User: The target is 30S ribosomal protein S9: MTAQKIYVGRRKESVARVRLIEGKNAFMINGKKLDDFISRVDHKESVLNVLRLCNLEKKISVYVRVNGGGITGQKDAIRLGIARAICEKYPEFKPVMKENGLLTRDPREKERRKYGLAKARKRYQFSKR

The starting minibinder is: GEERRRRLRRRRRRLEAILFVLRSMMRFVRRLLRRARGGSRRIRRFLRRTYNEIDDLEFLVDADLTFALIEEAAEEEEE

Predicted starting complex, target first:
């Protein structure tokens, strides 16, 4: 009866508030259908994949309100918010979310630190001098 | 049937009325925040917290209304 919980995902300046509702298989973002809100197919598939990994795509409905940031930041905030909501409501799927890196805020930050490529790339720039 | 459709319409209208009140309250609190600029930090903090709590309720009600509208449209297509 109770758990009207709001789940939050944040990425850069983007903040997504997420609510999961059982049984209606609709996906709404800022009052629009997912297809109408996210035009890029790779972003749309990235968000839907969170539900597909848990076989929830046709079993729950998702309601999202997102603000701030750009298109990519908003997509990441939405994905993170949904992953967090699933982990809280369906704890059995928490390992699946972790294994697929869906609970980390910035997976690119790890790869960037590993390489240090910003400095190496600067040394390879021949046109600056 | 028809009785189910009436129940769906009543629920939708109730949610619409609640949402209107919540949004009106948010506009009022935001106006108070503008008038509190340069005033007490304690009062501004209270008003921002109040706004955020109403905003969260509005989010929850808007979600319920959205899915009530979807359910109502699906019932009408079955006719």
């Amino acid at each position: 009866m109770t758990a009207q919980k709001i789940y939050v995902g944040r990425r850069k300046e983007s903040v997504a508030r997420v609510r999961l509702i059982e049984g209606k298989n609709a996906f709404m973002i800022n009052g629009k259908k997912l297809d109408d809100f996210i035009s890029r197919v790779d972003h749309k598939e990235s968000v839907l994949n969170v539900l597909r990994l848990c076989n929830l795509e046709k079993k729950i409905s998702v309601y999202v309100r997102v603000n701030g940031g750009g298109i990519t930041g908003q997509k990441d905030a939405i994905r993170l918010g949904i992953a967090r909501a699933i982990c809280e409501k369906y704890p059995e799927f928490k390992p699946v979310m972790k294994e697929n890196g869906l609970l980390t805020r910035d997976p690119r930050e790890k790869e960037r630190r590993k390489y240090g490529l910003a400095k190496a790339r600067k040394r390879y720039q021949f046109s600056k001098r | 049937g028809e009785e189910r459709r009436r129940r769906l319409r009543r629920r939708r209208r109730r949610l619409e009325a609640i949402l209107f009140v919540l949004r009106s309250m948010m506009r009022f609190v935001r106006r108070l925040l503008r008038r509190a600029r340069g005033g007490s930090r304690r009062i501004r903090r209270f008003l921002r917290r109040t706004y955020n709590e109403i905003d969260d309720l509005e989010f929850l009600v808007d979600a319920d209304l959205t899915f009530a509208l979807i359910e109502e449209a699906a019932e009408e297509e079955e006719e």

Where do they meet?

Advisor: The binder's second helix lies across the target's strands. Its acidic residues pair with target R17, R19 and R65, while binder F59 and F67 cover the surface around target Y63. These structures and binding effects are computed, and only experiments could confirm them. Each variant is compared with the parent sequence, meaning the best binder so far.

User: Binder F59 lies among target R17, R19 and R65, L60 touches target I6, A63 meets target Y63, and F67 covers target I21. Does combining F59Q, L60D, A63Y and F67V help or hurt?

Advisor: It hurts predicted binding badly, and no reliable pose emerges. Losing so much hydrophobic surface is a plausible cause.

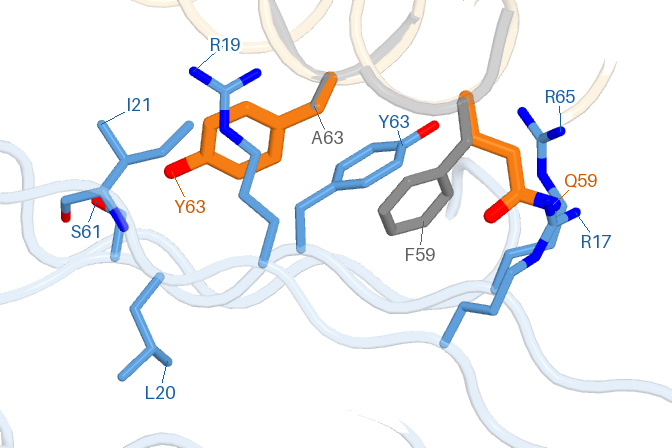
F59Q and A63Y are overlaid on the parent pose near target R19, Y63 and R65, with old side chains gray, new ones orange and target residues blue. Throughout, dashed lines are the polar contacts of just the one model drawn; a bond that most other predictions lack is treated as absent in the text.

User: Binder D55 forms a salt bridge with target R17, which F59 also touches. How would a binder carrying D55H and F59Y fare?

Advisor: Likely far worse than the parent sequence. Its placement is uncertain, so the lost charge, the added hydroxyl or both could be responsible.

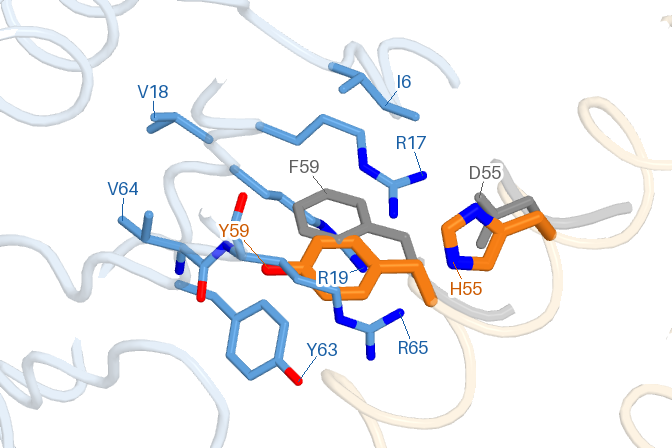
F59Y and D55H are overlaid on the parent pose near target R17 and R65.

User: Binder R23 sits near target R65, while F59, L60 and A63 span target I6 to Y63. Would R23K, F59V, L60V and A63L mature affinity?

Advisor: No, predicted affinity erodes sharply, with no dependable complex. Valines suit helices poorly and may leave the surface underfilled.

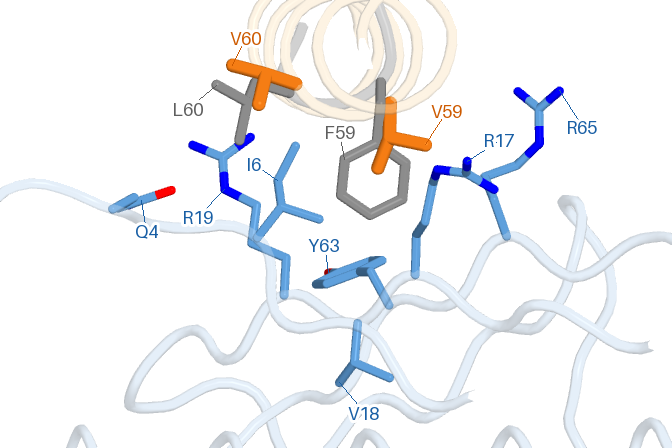
F59V and L60V are shown with target I6, R19 and Y63.

User: Binder D55 and D64 pair with target R17 and R19, and F59 and T66 touch target Y63. Where should D55N, F59L, D64G and T66I together rank?

Advisor: Far below the parent sequence in predicted binding. The pose is unresolved, but removing acids and putting glycine in a helix may both be costly.

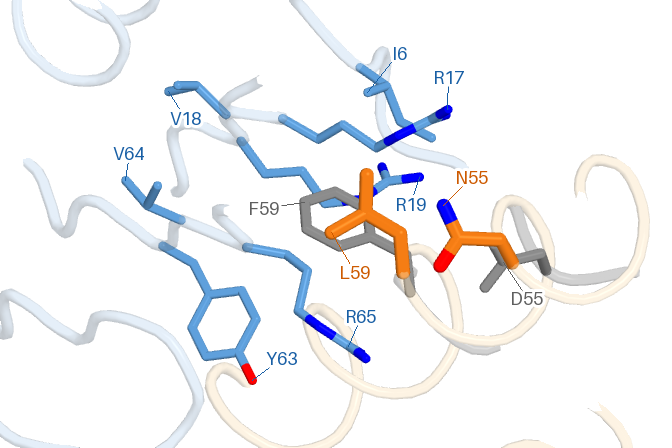
F59L and D55N are shown with target R17, R19 and Y63.

User: Binder R23 is near target R65, and D56, E58 and D64 pair with target R17, R65 and R19, respectively. Do R23E, D56L, E58Y and D64Y help or hurt?

Advisor: They hurt greatly in the prediction, which cannot place the binder reliably. The new glutamate probably cannot replace the lost salt bridges.

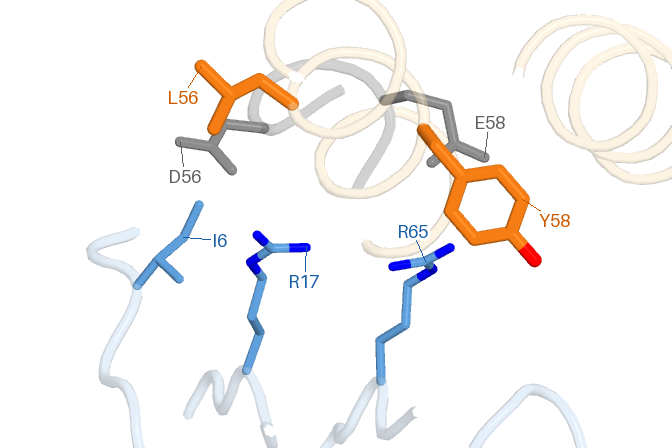
D56L and E58Y are shown with target I6, R17 and R65.

User: Binder R23, E58 and F59 surround target R65, and D55 pairs with target R17. How would R23F, D55Y, E58Q and F59L fare?

Advisor: Binding is expected to be much weaker. No trustworthy pose shows why, though the variant gives up both acidic partners and the ring at 59.

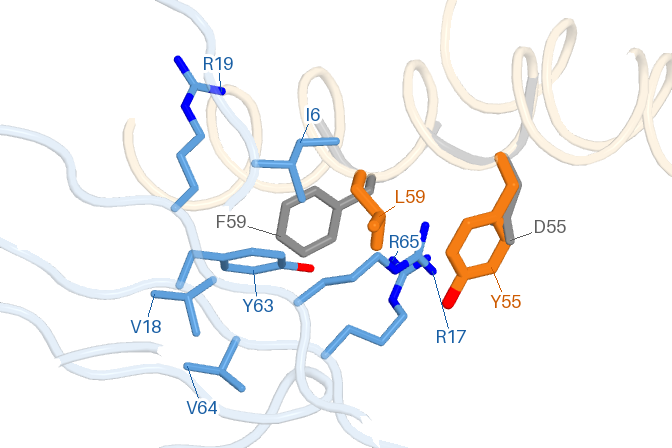
F59L and D55Y are overlaid on the parent pose near target R17 and R65.

User: Binder D55 and F59 both contact target R17. Would D55Q with F59E count as affinity-maturing?

Advisor: No, computed affinity falls steeply, and the binding geometry is uncertain. Glutamate complements nearby arginines in charge, but presumably cannot reproduce a ring's packing.

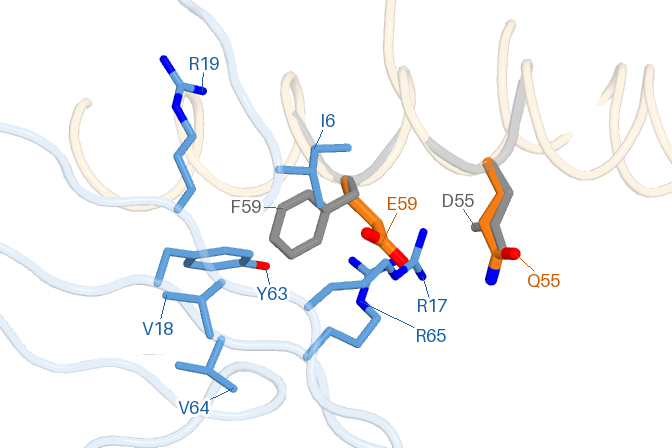
F59E and D55Q are overlaid on the parent pose near target R17 and R19.

User: Binder F59 touches target V18 and Y63 as well as the arginines, and I70 rests on target M28. How does F59Y with I70F rank?

Advisor: Far below the parent sequence, with no convincing modelled complex. Either larger side chain might crowd the interface.

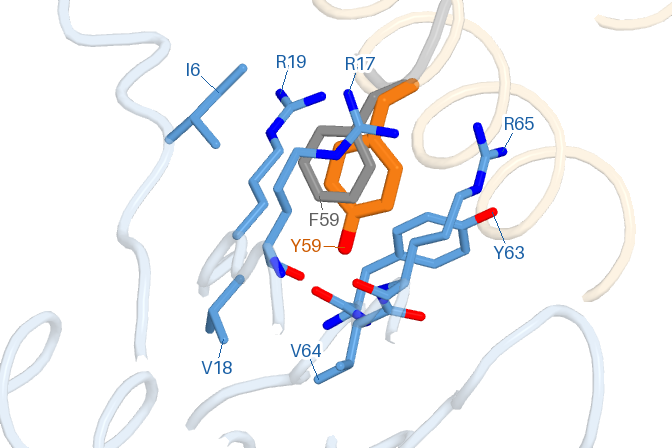
F59Y is overlaid on the parent pose near target V18 and Y63.

User: Binder D56 contacts target I6 and R17, and E58 pairs with target R65. Do D56M and E58L help or hurt?

Advisor: They hurt predicted binding severely, leaving the pose unsettled. F59 is intact here, which suggests that at least one of these acids matters in its own right.

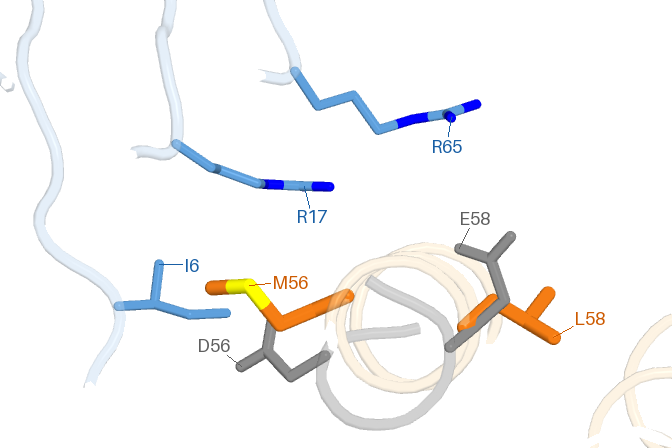
D56M and E58L are shown with target I6, R17 and R65.

User: Binder R23 is near target R65, D62 bonds to target Y63 and R65, A63 touches target Y63, and F67 spans target I21 and M28. How would R23Y, D62W, A63S and F67Y fare?

Advisor: Likely better, and this becomes the parent sequence. In a shifted pose, W62 lies against target G31, Y63 and R65, and S63 hydrogen-bonds to target R19. Y67 touches target I21, G23 and K24 and hydrogen-bonds to the backbone of target E22. Y23 has no steady contact.

Binder F59 gains target V64, while L60, T66 and E71 lose their links to target Q4, M28 and K24, respectively. New hydrogen bonds and reduced charge repulsion may contribute, but no mutation can be credited alone.

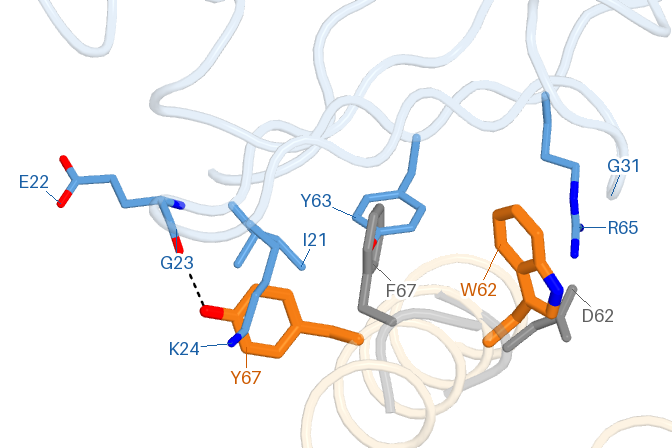
F67Y and D62W are shown with target E22, K24, Y63 and R65.

User: Binder R48 makes no lasting contact, and F59 remains among the target's arginines. Would R48E with F59Y mature affinity?

Advisor: No, predicted affinity drops heavily, and no clear pose is found. Since position 48 lies outside the interface, the added hydroxyl is the likelier cause.

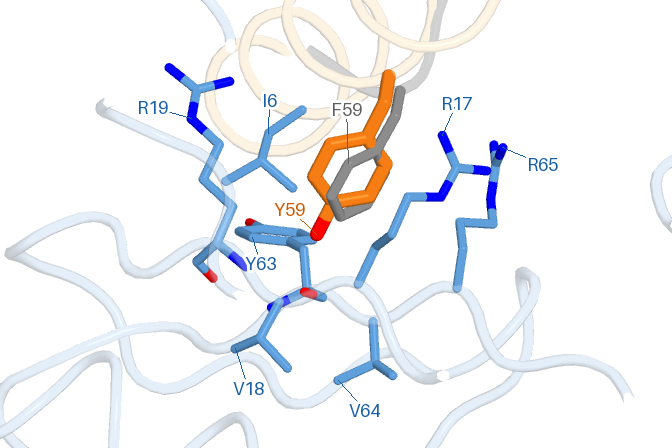
F59Y is overlaid on the parent pose near target V18, V64 and R65.

User: Binder D56 touches target I6 and pairs with target R17, while L57 has no steady partner. Where does D56E with L57A rank?

Advisor: Far below the parent sequence in predicted binding. E56 keeps target I6 but loses the salt bridge, and A57 stays out of contact. The acid's length may matter, although L57A could contribute.

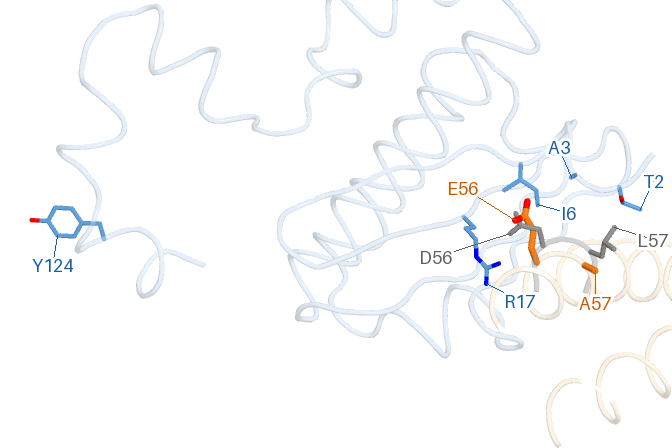
D56E and L57A are shown with target I6 and R17.

User: Binder N52 has no stable contact, and L60 lies against target I6 and R19. Do N52I and L60V help or hurt?

Advisor: Neither, by prediction, so the parent sequence stays. I52 finds no partner. V60 keeps those contacts and the backbone hydrogen bond to target R19, and touches target Q4, so valine seems sufficient.

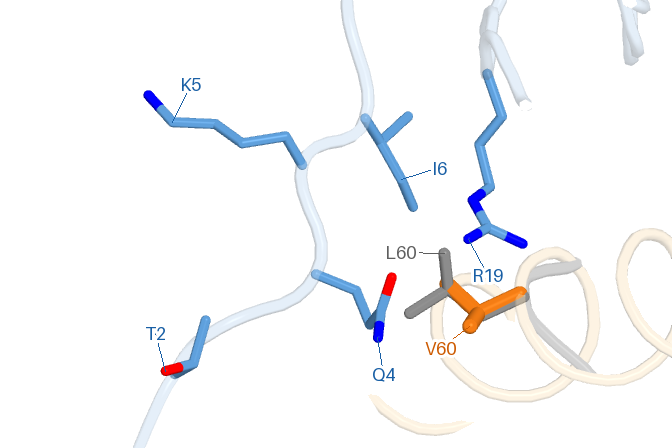
L60V is shown with target Q4, I6 and R19.

User: Binder W62 covers target G31, Y63 and R65, and Y67 bonds to the backbone of target E22. How would W62D with Y67H fare?

Advisor: Likely better, making this the new parent sequence. D62 regains its salt bridge with target R65. H67 touches target I21, K24 and Y63 and hydrogen-bonds to that tyrosine. Either polar pairing could explain the gain.

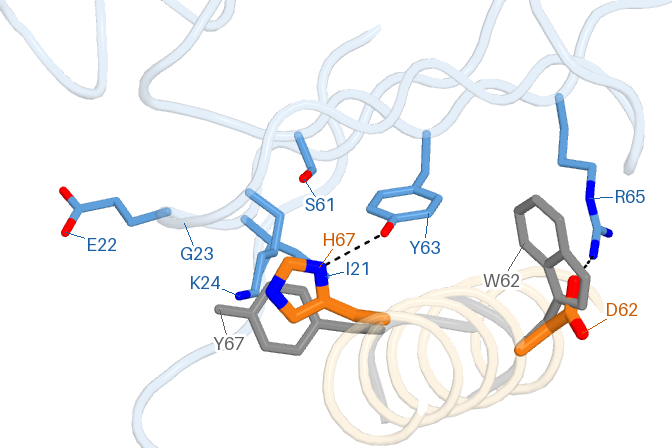
Y67H and W62D are shown with target I21, K24, Y63 and R65.

User: Binder D55, E58 and D64 pair with target R17, R65 and R19, all of which F59 touches. Would D55E, E58D, F59Y and D64P mature affinity?

Advisor: No, a large loss is predicted, without a credible pose. Proline may distort the helix, on top of the altered acid lengths and extra hydroxyl.

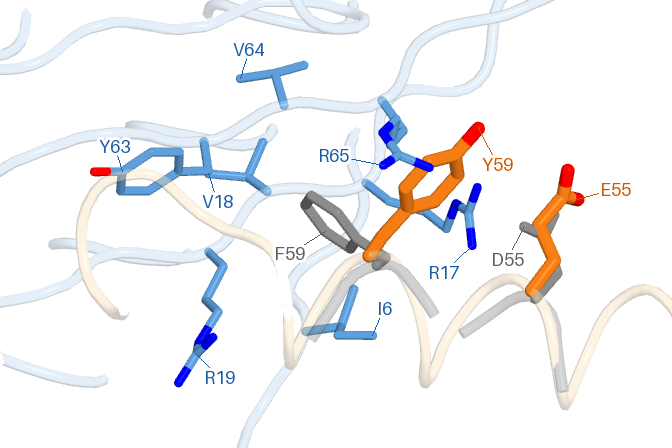
F59Y and D55E are overlaid on the parent pose near target R17 and R65.

User: Binder L60 touches target Q4, I6 and R19, and D64 pairs with that arginine. How does L60A with D64H rank?

Advisor: Far below the parent sequence in computed binding. A60 reaches only target R19. H64 touches target Q4 and replaces the salt bridge with a hydrogen bond, while S63 loses its bond to target R19. A looser hold there probably outweighs H67's new contacts with target E22 and G23.

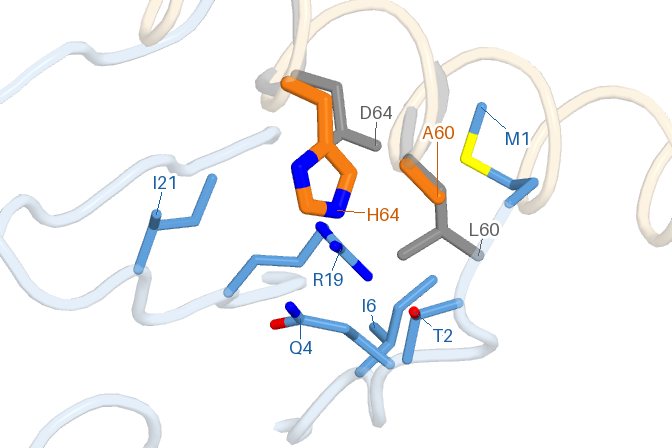
D64H and L60A are shown with target Q4, I6 and R19.

User: Binder R49 has no regular partner, and E71 only grazes target K24. Do R49D and E71L help or hurt?

Advisor: Neither: expected binding is about level, so they are not kept. D49 makes no steady contact, and L71 settles against target K24, perhaps too peripherally to matter.

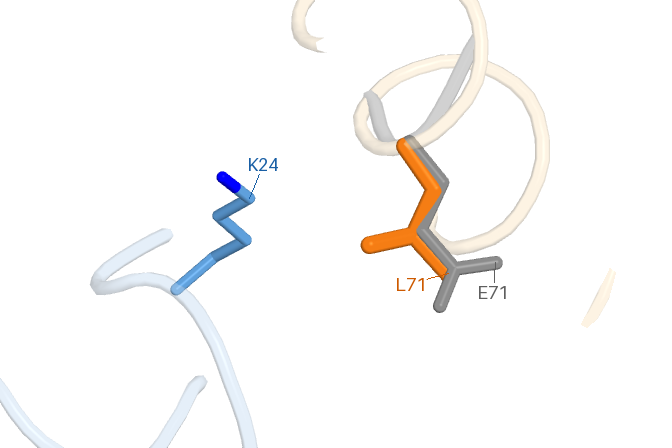
E71L is shown with target K24.

User: Binder R11 now lacks a steady contact, D55 pairs with target R17, and I70 touches target K24, which E71 brushes. How would R11V, D55Y, I70K and E71A fare?

Advisor: Likely worse than the parent sequence. Y55 lies against target R17 and R65, K70 meets target A26, and H67 gains target E22 and G23. V11 and A71 make little or no contact. Losing a salt bridge and adding lysine beside a basic surface may explain the decline.

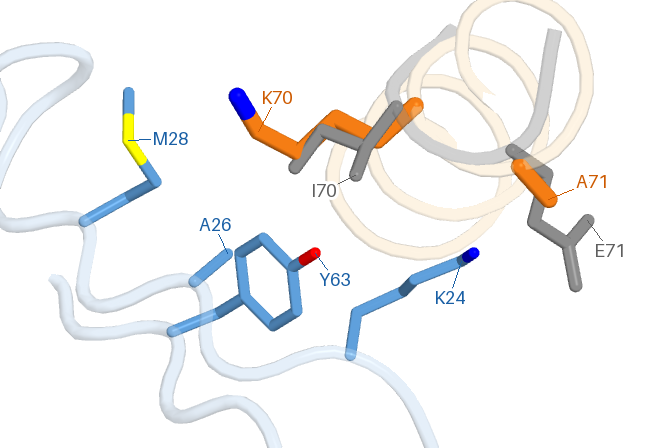
I70K and E71A are shown with target K24 and A26.

User: Which design is best overall?

Advisor: The one carrying R23Y, A63S and F67H, with aspartate restored at 62. It is predicted to bind better than the start, with a confidently modelled interface: GEERRRRLRRRRRRLEAILFVLYSMMRFVRRLLRRARGGSRRIRRFLRRTYNEIDDLEFLVDSDLTHALIEEAAEEEEE

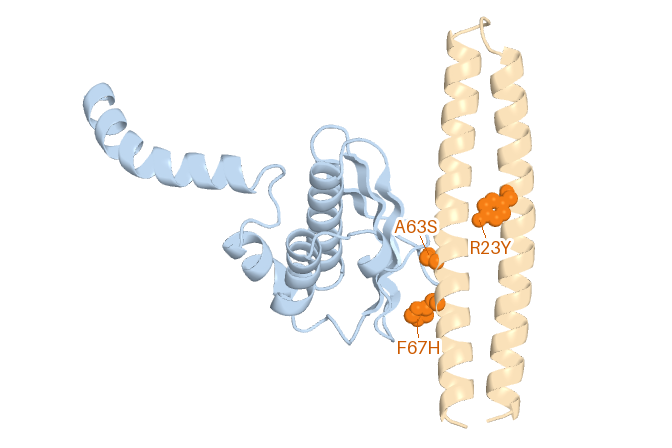
The final complex shows the target in pale blue and the binder in pale orange, with side chains changed from the start as orange spheres.

User: What does this target want from a binder?

Advisor: The predictions favor a hydrophobic center ringed by acids. Phenylalanine at binder 59 fills the space among target R17, R19, Y63 and R65. Every variant replacing it fares far worse, even with tyrosine, though each carries other mutations. Binder 60 accepts leucine or valine against target I6.

Around that center, they favor binder D55 and D56 for target R17, E58 and D62 for target R65, and D64 for target R19. Position 62 appears more flexible, since an improved variant has tryptophan there.

Predicted gains accompany serine at binder 63 and a hydrogen-bonding ring at 67, along with an uncharged residue at 23, though none is tested alone. The predictions argue against stripping or resizing the acids, shrinking binder 60 to alanine, or putting glycine or proline at binder 64.